The target is a chemotaxis phosphatase CheX-like domain-containing protein from Candidatus Wallbacteria.

Target sequence: MIDIKNINAILKAAAVEAIDAISYGRSGIDFASPSAVSSGSAGSDAGVVCIAISVEVPVNLKFSLKATRGLMISIAAAALETAENKIGADEYMDTGAEILNIAAGTCTKKILTGNFSLKLGLPEKNKDWSESGLNILTQCRFARDADDYIIFTIYAP

Starting minibinder: DKIIKKLLKIQRFLFKLKQFVKKIKKEMDNDDKSSDKDREIVKEMLDEIESMKRMINKIYNELQ

Predicted starting complex, target first:
């Protein structure tokens, strides 16, 4: 049973928890400020990292994380306690995948009622996945500044 | 809940450990002086870390 009344709030809380846990609370994101998702800003072009993960059990749900590369580098640097200039694509993609895995698990457990085992698939990074043809169930956006953002999306099954 | 927060700290620690070992692997791959035995040890470390990550993630999700 999906709890649709609270799904956006659940997604927001799960995302905040995952980012803070991985980054030691040092992401630079202002979680208190409201952010709107612009339909035009969802482009998959230069400077944007896209990661998706599917819940395989108990239901087929899909989650995605989209973030500017600069923000993902900053989060990865905080997570690994190193300088940003030491962060390559392998590191910031793995950091994004870890955040998404934690958030998707938390969110799914809180959205679905009843007792169930949870199984998540492997993360799908950038070119391995397309949002095309998927319907957005809910979405939340957080910003560090005008140029740096992170978006979490749940897609309808 | 204090247990859930501790599990998240463990997940973060295992994530960092994995990244450290991956960096060692990259350095070994760039250095022809490493033996096949050394390369196998590093591969086993990554497998063990990944196994622990899956186990902690499962417990974390079960307690949600």
């Amino acid at each position: 049973m999906i709890d649709i009344k609270n799904i956006n709030a659940i997604l927001k809380a799960a995302a905040v928890e995952a980012i803070d846990a991985i980054s030691y609370g040092r992401s630079g994101i202002d979680f208190a400020s409201p952010s709107a998702v612009s339909s035009g800003s969802a482009g998959s072009d230069a400077g944007v990292v896209c990661i998706a993960i599917s819940v395989e059990v108990p239901v087929n749900l899909k989650f995605s994380l989209k973030a500017t590369r600069g923000l993902m580098i900053s989060i990865a640097a905080a997570a690994l306690e190193t300088a940003e200039n030491k962060i390559g694509a392998d590191e910031y993609m793995d950091t994004g995948a870890e955040i998404l895995n934690i958030a998707a698990g938390t969110c799914t457990k809180k959205i679905l009622t009843g007792n169930f085992s949870l199984k998540l698939g492997l993360p799908e990074k950038n070119k391995d996945w397309s949002e095309s043809g998927l319907n957005i169930l809910t979405q939340c956006r957080f910003a560090r500044d005008a140029d740096d953002y992170i978006i979490f999306t749940i897609y309808a099954p | 809940d204090k247990i859930i927060k501790k599990l998240l700290k463990i997940q973060r620690f295992l994530f960092k450990l994995k990244q450290f070992v991956k960096k060692i692997k990259k350095e070994m791959d760039n250095d022809d002086k490493s033996s096949d035995k050394d390369r196998e040890i590093v591969k086993e470390m990554l497998d063990e870390i990944e196994s622990m990550k899956r186990m902690i993630n499962k417990i974390y999700n079960e307690l949600q």

Every structure and outcome here is a computed prediction, and none has been measured.

## Design 1: positions 11 and 60

We begin with Q to F at position 11 and Y to I at position 60. Binder Q11, in helix 1, grazes target E98 and I102, while Y60, in helix 2, hydrogen-bonds to target E17 and T106 and rests against I102.

Relative to the start, predicted binding deteriorates sharply, so we keep neither. F11 settles against E98 and I102, but I60 makes no lasting contact. Losing the ring may be the cost, though the pair cannot be separated.

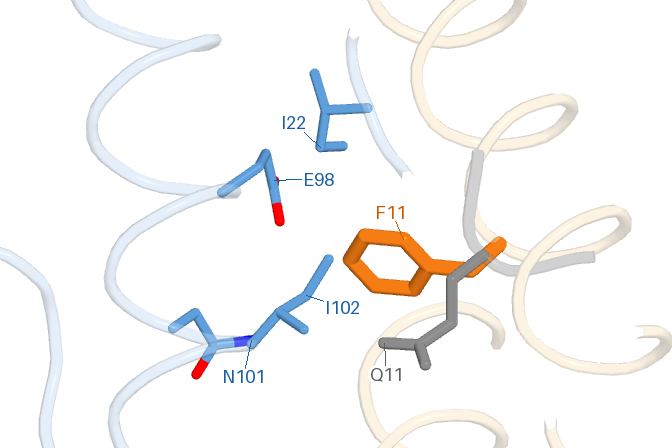
Q to F at position 11 near target I22, E98, N101 and I102, with the old side chain gray, the new one orange and target residues blue. Dashes in these pictures mark polar contacts in a single prediction; the discussion ignores those that don't recur across predictions.

## Design 2: position 12

Next is R to A at position 12, in helix 1. The arginine lies against target I22 and Y24 and hydrogen-bonds to the backbone of A21.

In this variant, predicted recognition of the target improves, making it the running best. A12 still meets I22 and Y24, and its backbone hydrogen-bonds to Y24. A small side chain may sit more comfortably on this largely nonpolar patch.

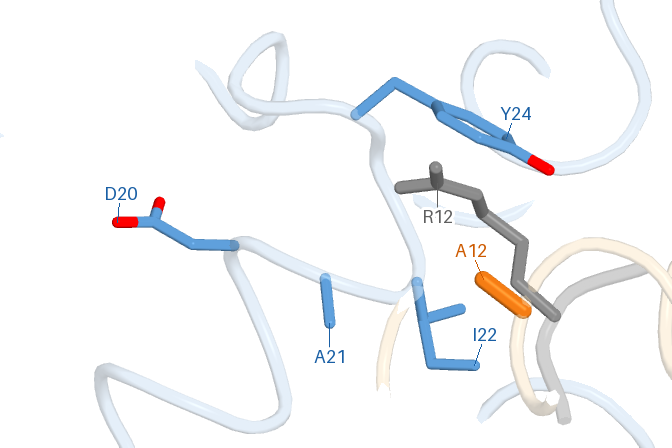
R to A at position 12, with target D20, A21, I22 and Y24.

## Design 3: position 60

Now take Y to F at position 60, removing the hydroxyl that reaches target E17 and T106.

Binding is presumably maintained, and Y60 stays. F60 loses the hydrogen bonds but still leans on target I102, suggesting that the ring matters more than its hydroxyl.

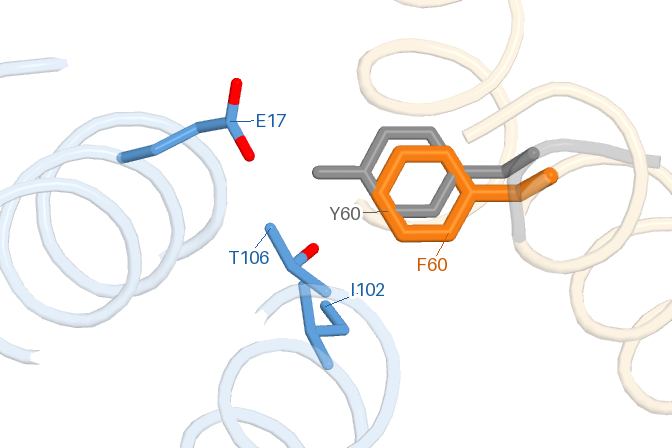
Y to F at position 60, with target E17, I102 and T106.

## Design 4: position 15

Here we have F to Y at position 15, where the helix 1 ring lies across target D94, T95 and E98.

The model says this leaves the interface intact, and we keep F15. Tyrosine holds those contacts, reaches target I22 and hydrogen-bonds to T95. The new bonding may only repay the cost of taking a hydroxyl out of water.

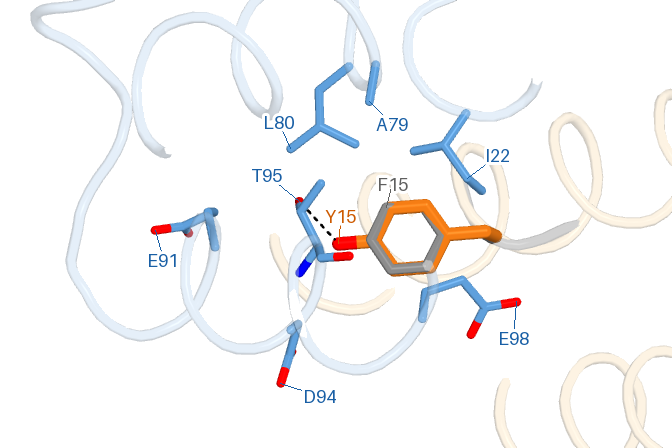
F to Y at position 15, with target residues including I22, D94, T95 and E98.

## Design 5: positions 13 and 23

This design pairs F to E at position 13 with K to R at position 23, both in helix 1. F13 only brushes target Y24, and K23 has no consistent partner.

Predicted binding improves, and this becomes the running best. E13 lies against Y24 and hydrogen-bonds to it, while R23 forms a salt bridge with target E91, perhaps through its longer reach. Either or both could account for the gain.

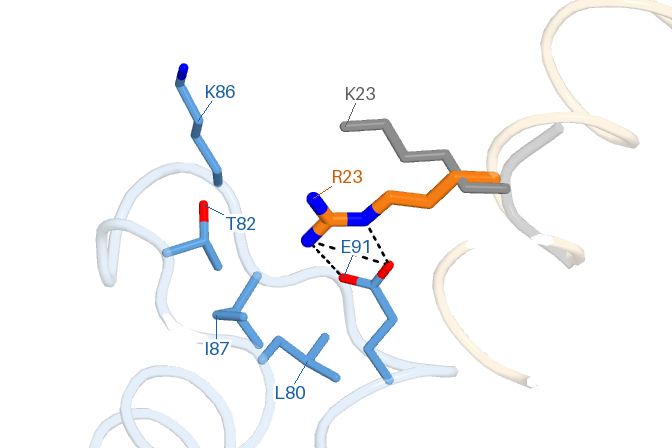
K to R at position 23, with target L80, T82, K86, I87 and E91.

## Design 6: position 62

Consider E to D at position 62, late in helix 2, where the glutamate skims target K109.

Computed recognition roughly equals that of the running best, which stands. D62 forms a salt bridge with K109, but an ion pair at the rim, probably exposed to water, may be worth little.

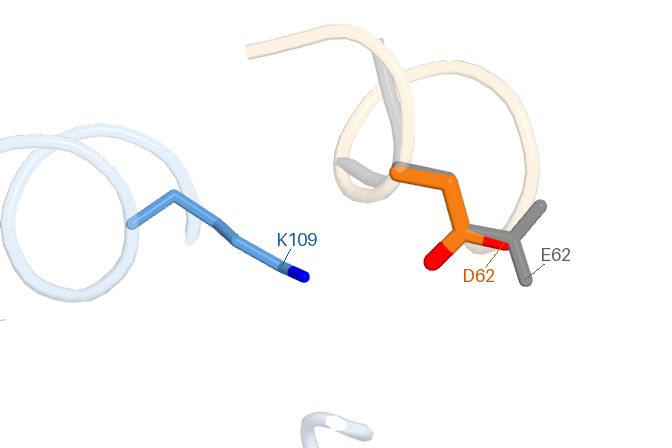
E to D at position 62, with target K109.

## Design 7: position 11

We turn to Q to N at position 11. In the running best, the glutamine rests against target I102.

Predicted binding is reduced, so Q11 stays. N11 only grazes target E98 and I102, likely because it is a methylene shorter.

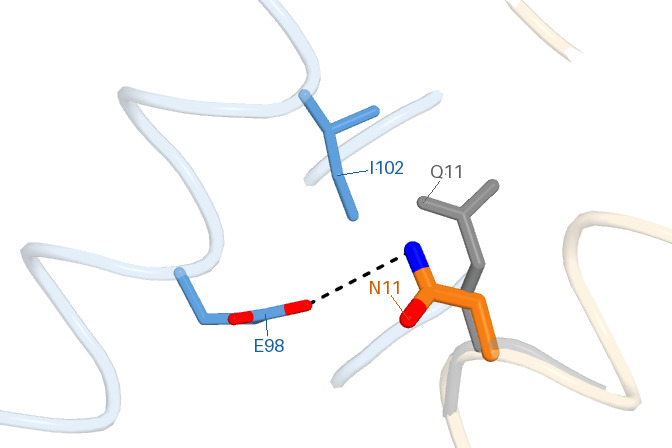
Q to N at position 11, with target E98 and I102.

## Design 8: position 53

K to M at position 53 replaces a helix 2 lysine that forms a salt bridge with target E98.

The model leaves the interface about as strong, and K53 is retained. M53 hardly reaches E98, but binder Q11 now hydrogen-bonds to it, and binder N57 to target N101. These neighbours may make up for the lost bridge.

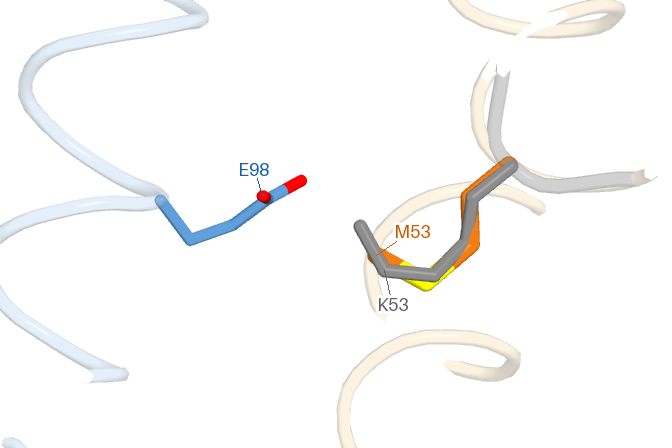
K to M at position 53, with target E98.

## Design 9: positions 11 and 64

Now Q to N at position 11 comes with Q to L at position 64. Q11 touches target I102, and the C-terminal Q64 lies against target T106 and K109.

Predicted binding deteriorates, and both are dropped. N11 hydrogen-bonds to target E98, L64 keeps only K109, and binder L8, Y60 and N61 each lose some packing. Since N11 alone is already unfavorable, leucine's share is unclear.

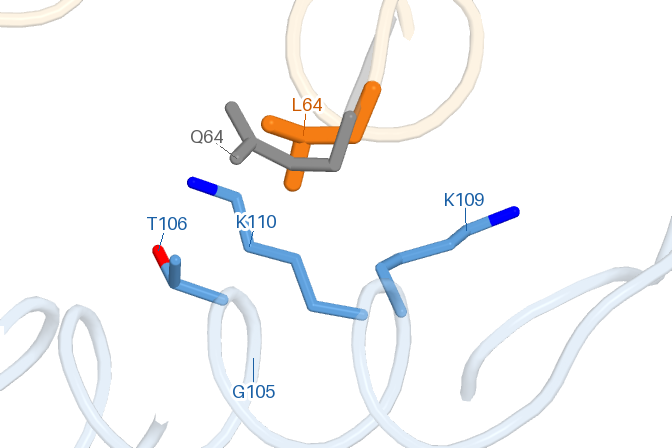
Q to L at position 64, with target G105, T106, K109 and K110.

## Design 10: positions 20 and 57

Next come F to K at position 20 and N to K at position 57. Binder F20, in helix 1, rests on target L80, while N57, in helix 2, lightly touches target N101 and I102.

Predicted recognition matches the running best, so neither is adopted. K20 hydrogen-bonds to the L80 backbone and K57 to N101, while binder Y60 slips off I102. Gains and losses may cancel.

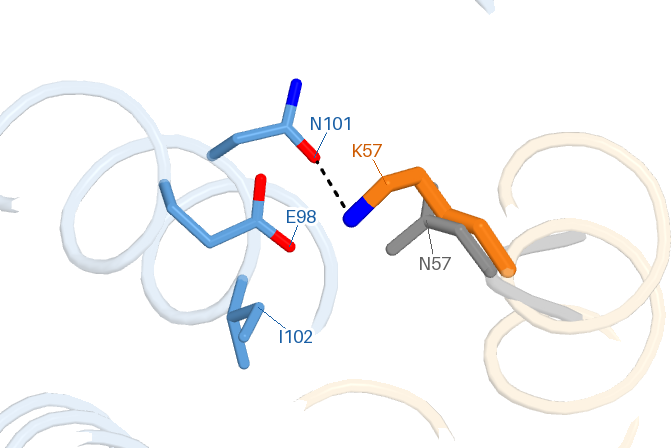
N to K at position 57, with target E98, N101 and I102.

## Design 11: positions 11 and 57

Here Q to N at position 11 joins N to K at position 57, both beside target I102.

With these applied, binding is presumably maintained, and the running best stands. N11 hydrogen-bonds to target E98, while K57 forms a salt bridge with E98 and hydrogen-bonds to N101. As N11 alone fares worse, the lysine appears to compensate.

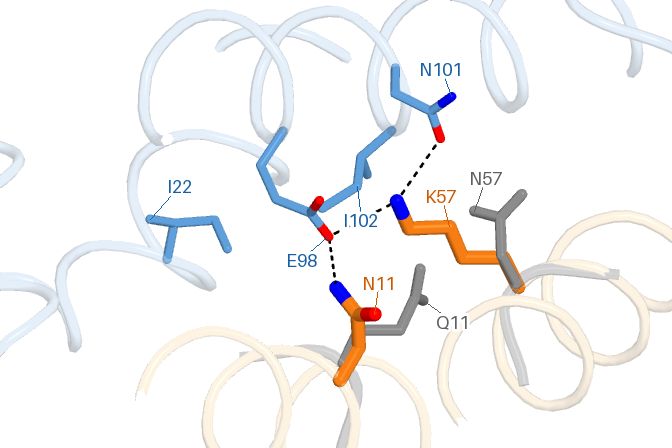
N to K at position 57 and Q to N at position 11, with target I22, E98, N101 and I102.

## Design 12: positions 54 and 62

This design combines R to K at position 54 with E to D at position 62. R54, in helix 2, has no regular target partner, and E62 skims target K109.

The model finds the interface essentially unchanged, and we keep neither. K54 stays unengaged and D62 merely brushes K109, so its earlier salt bridge looks unreliable.

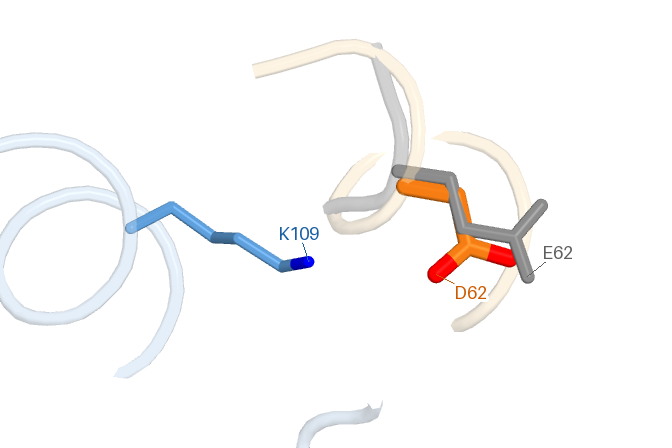
E to D at position 62, with target K109.

## Design 13: positions 13 and 15

Now take E to I at position 13 and F to P at position 15. E13 hydrogen-bonds to target Y24, and F15 covers target D94, T95 and E98.

Predicted binding deteriorates severely, and both are discarded. The model cannot place the binder reliably, so the new contacts are unknown. Proline removes the ring and probably disrupts helix 1, but isoleucine, unable to make the glutamate's hydrogen bond, may contribute.

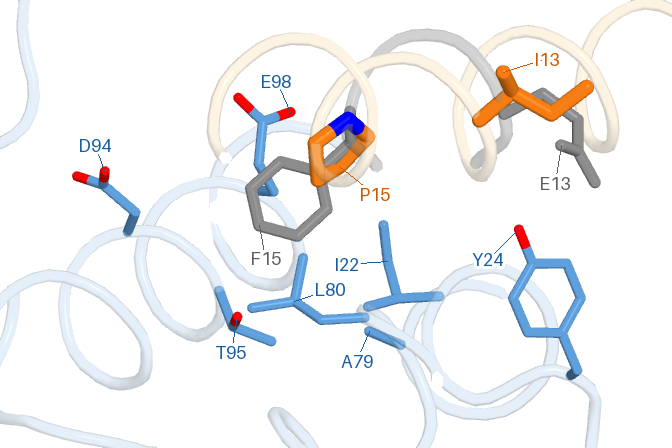
F to P at position 15 and E to I at position 13, with target residues including Y24, D94, T95 and E98.

## Design 14: position 64

We try Q to T at position 64 alone, where glutamine spans target T106 and K109.

Predicted recognition is far poorer, so Q64 stays. T64 scarcely reaches K109. Binder Y60 also loses target E17 and I102, and binder L8 loses target A21, suggesting that the short, branched side chain unsettles this whole end of the interface.

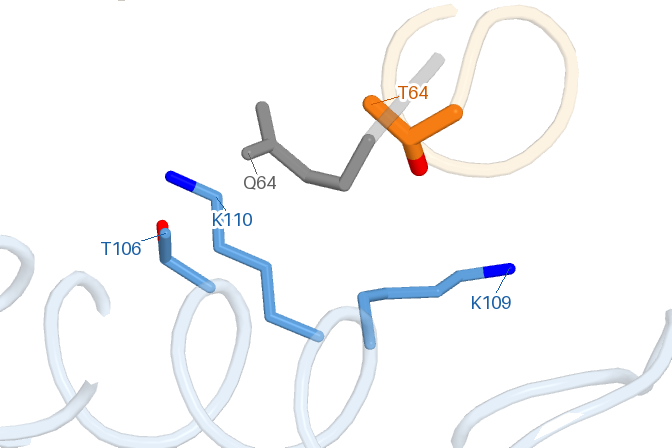
Q to T at position 64, with target T106, K109 and K110.

## Design 15: positions 15 and 16

Back in helix 1, we have F to I at position 15 and K to G at position 16. F15 lies across target D94, T95 and E98, while K16 touches target L80 and forms a salt bridge with E81.

Predicted binding is greatly reduced, and neither is kept. No trustworthy pose emerges. Losing the ring, losing the charge and glycine's tendency to loosen helices could each contribute.

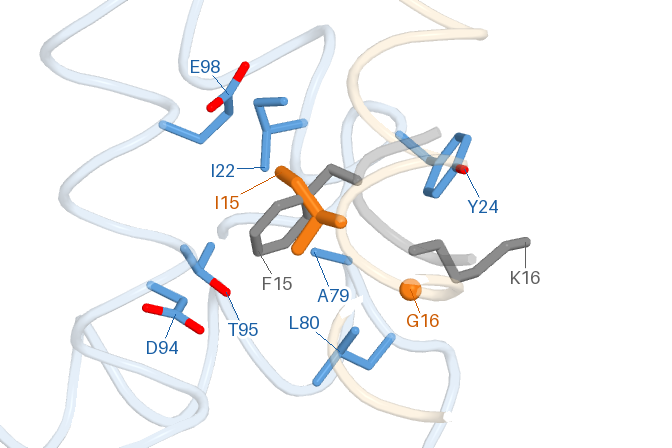
F to I at position 15 and K to G at position 16, with target residues including L80, D94, T95 and E98.

## Design 16: position 53

K to R at position 53 changes the positive group paired with target E98.

The model says the interface holds about level, and K53 remains. R53 keeps the salt bridge. With methionine also tolerated, this position seems permissive.

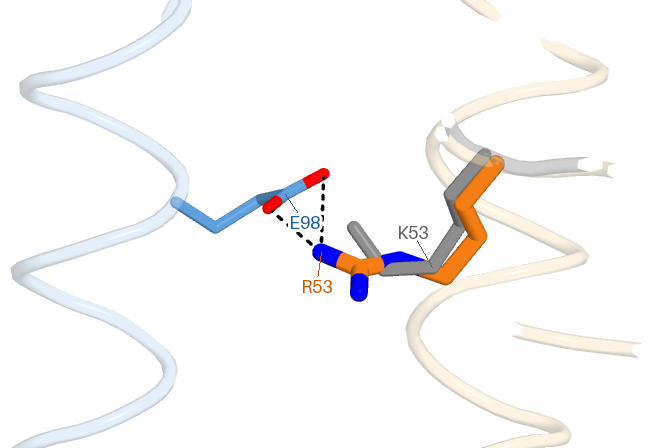
K to R at position 53, with target E98.

## Design 17: position 64

Consider Q to W at position 64, again replacing the glutamine against target T106 and K109.

Predicted binding deteriorates steeply, and the substitution is dropped. W64 lies against target K109 and K110, while binder L8 and Y60 lose the same contacts as with threonine. Every replacement tried here gives up T106, so glutamine's fit there may steady the neighbouring contacts.

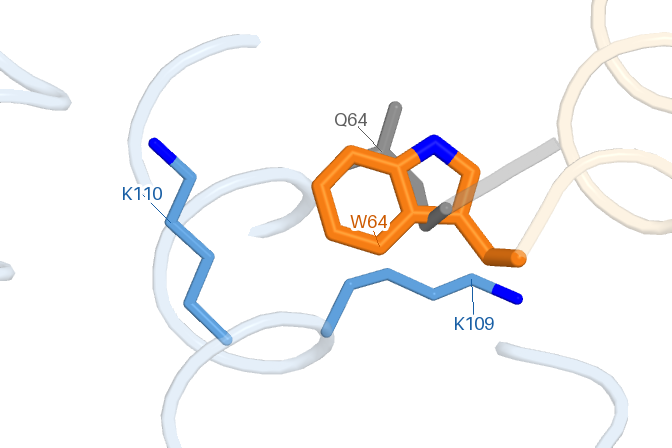
Q to W at position 64, with target K109 and K110 and the old binder laid onto the new pose.

## What the predictions favor

The overall best is design 5, carrying R to A at position 12, F to E at position 13 and K to R at position 23. Its modelled interface is confident, and its predicted binding is far better than at the start.

Final sequence: DKIIKKLLKIQAELFKLKQFVKRIKKEMDNDDKSSDKDREIVKEMLDEIESMKRMINKIYNELQ

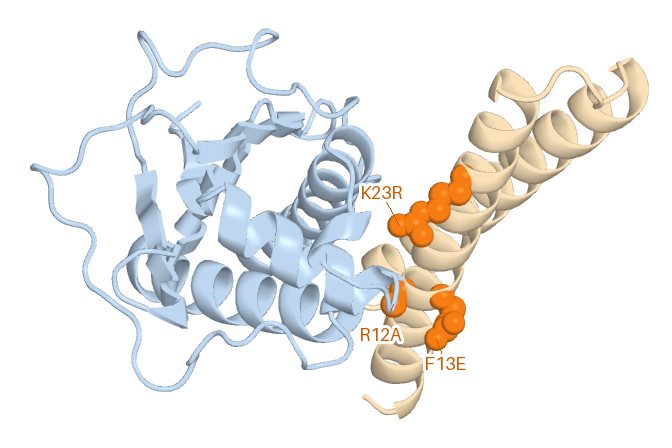
The final complex, with the target pale blue, the binder pale orange and side chains that differ from the start as orange spheres.

Along helix 1, the predictions favor a small residue at position 12 against target I22 and Y24, and an aromatic ring at 15 over target D94, T95 and E98. Binder E13 bonds to Y24, although its benefit is seen only together with R23. Positive side chains at binder positions 16, 22, 23 and 26 meet target E81, D94, E91 and D90, respectively.

Around target I102, the favored design keeps binder L8, glutamine at 11 and an aromatic ring at 60, with glutamine at 64 against target T106 and K109. Binder positions 53, 54 and 62 tolerate the substitutions tried, and extra hydrogen bonds or salt bridges do not guarantee a predicted gain.

The predictions argue against threonine or tryptophan at 64 and against shortening 11 without compensation. They also caution against losing the rings at 15 and 60 or putting proline or glycine in helix 1, though those changes appear only in pairs.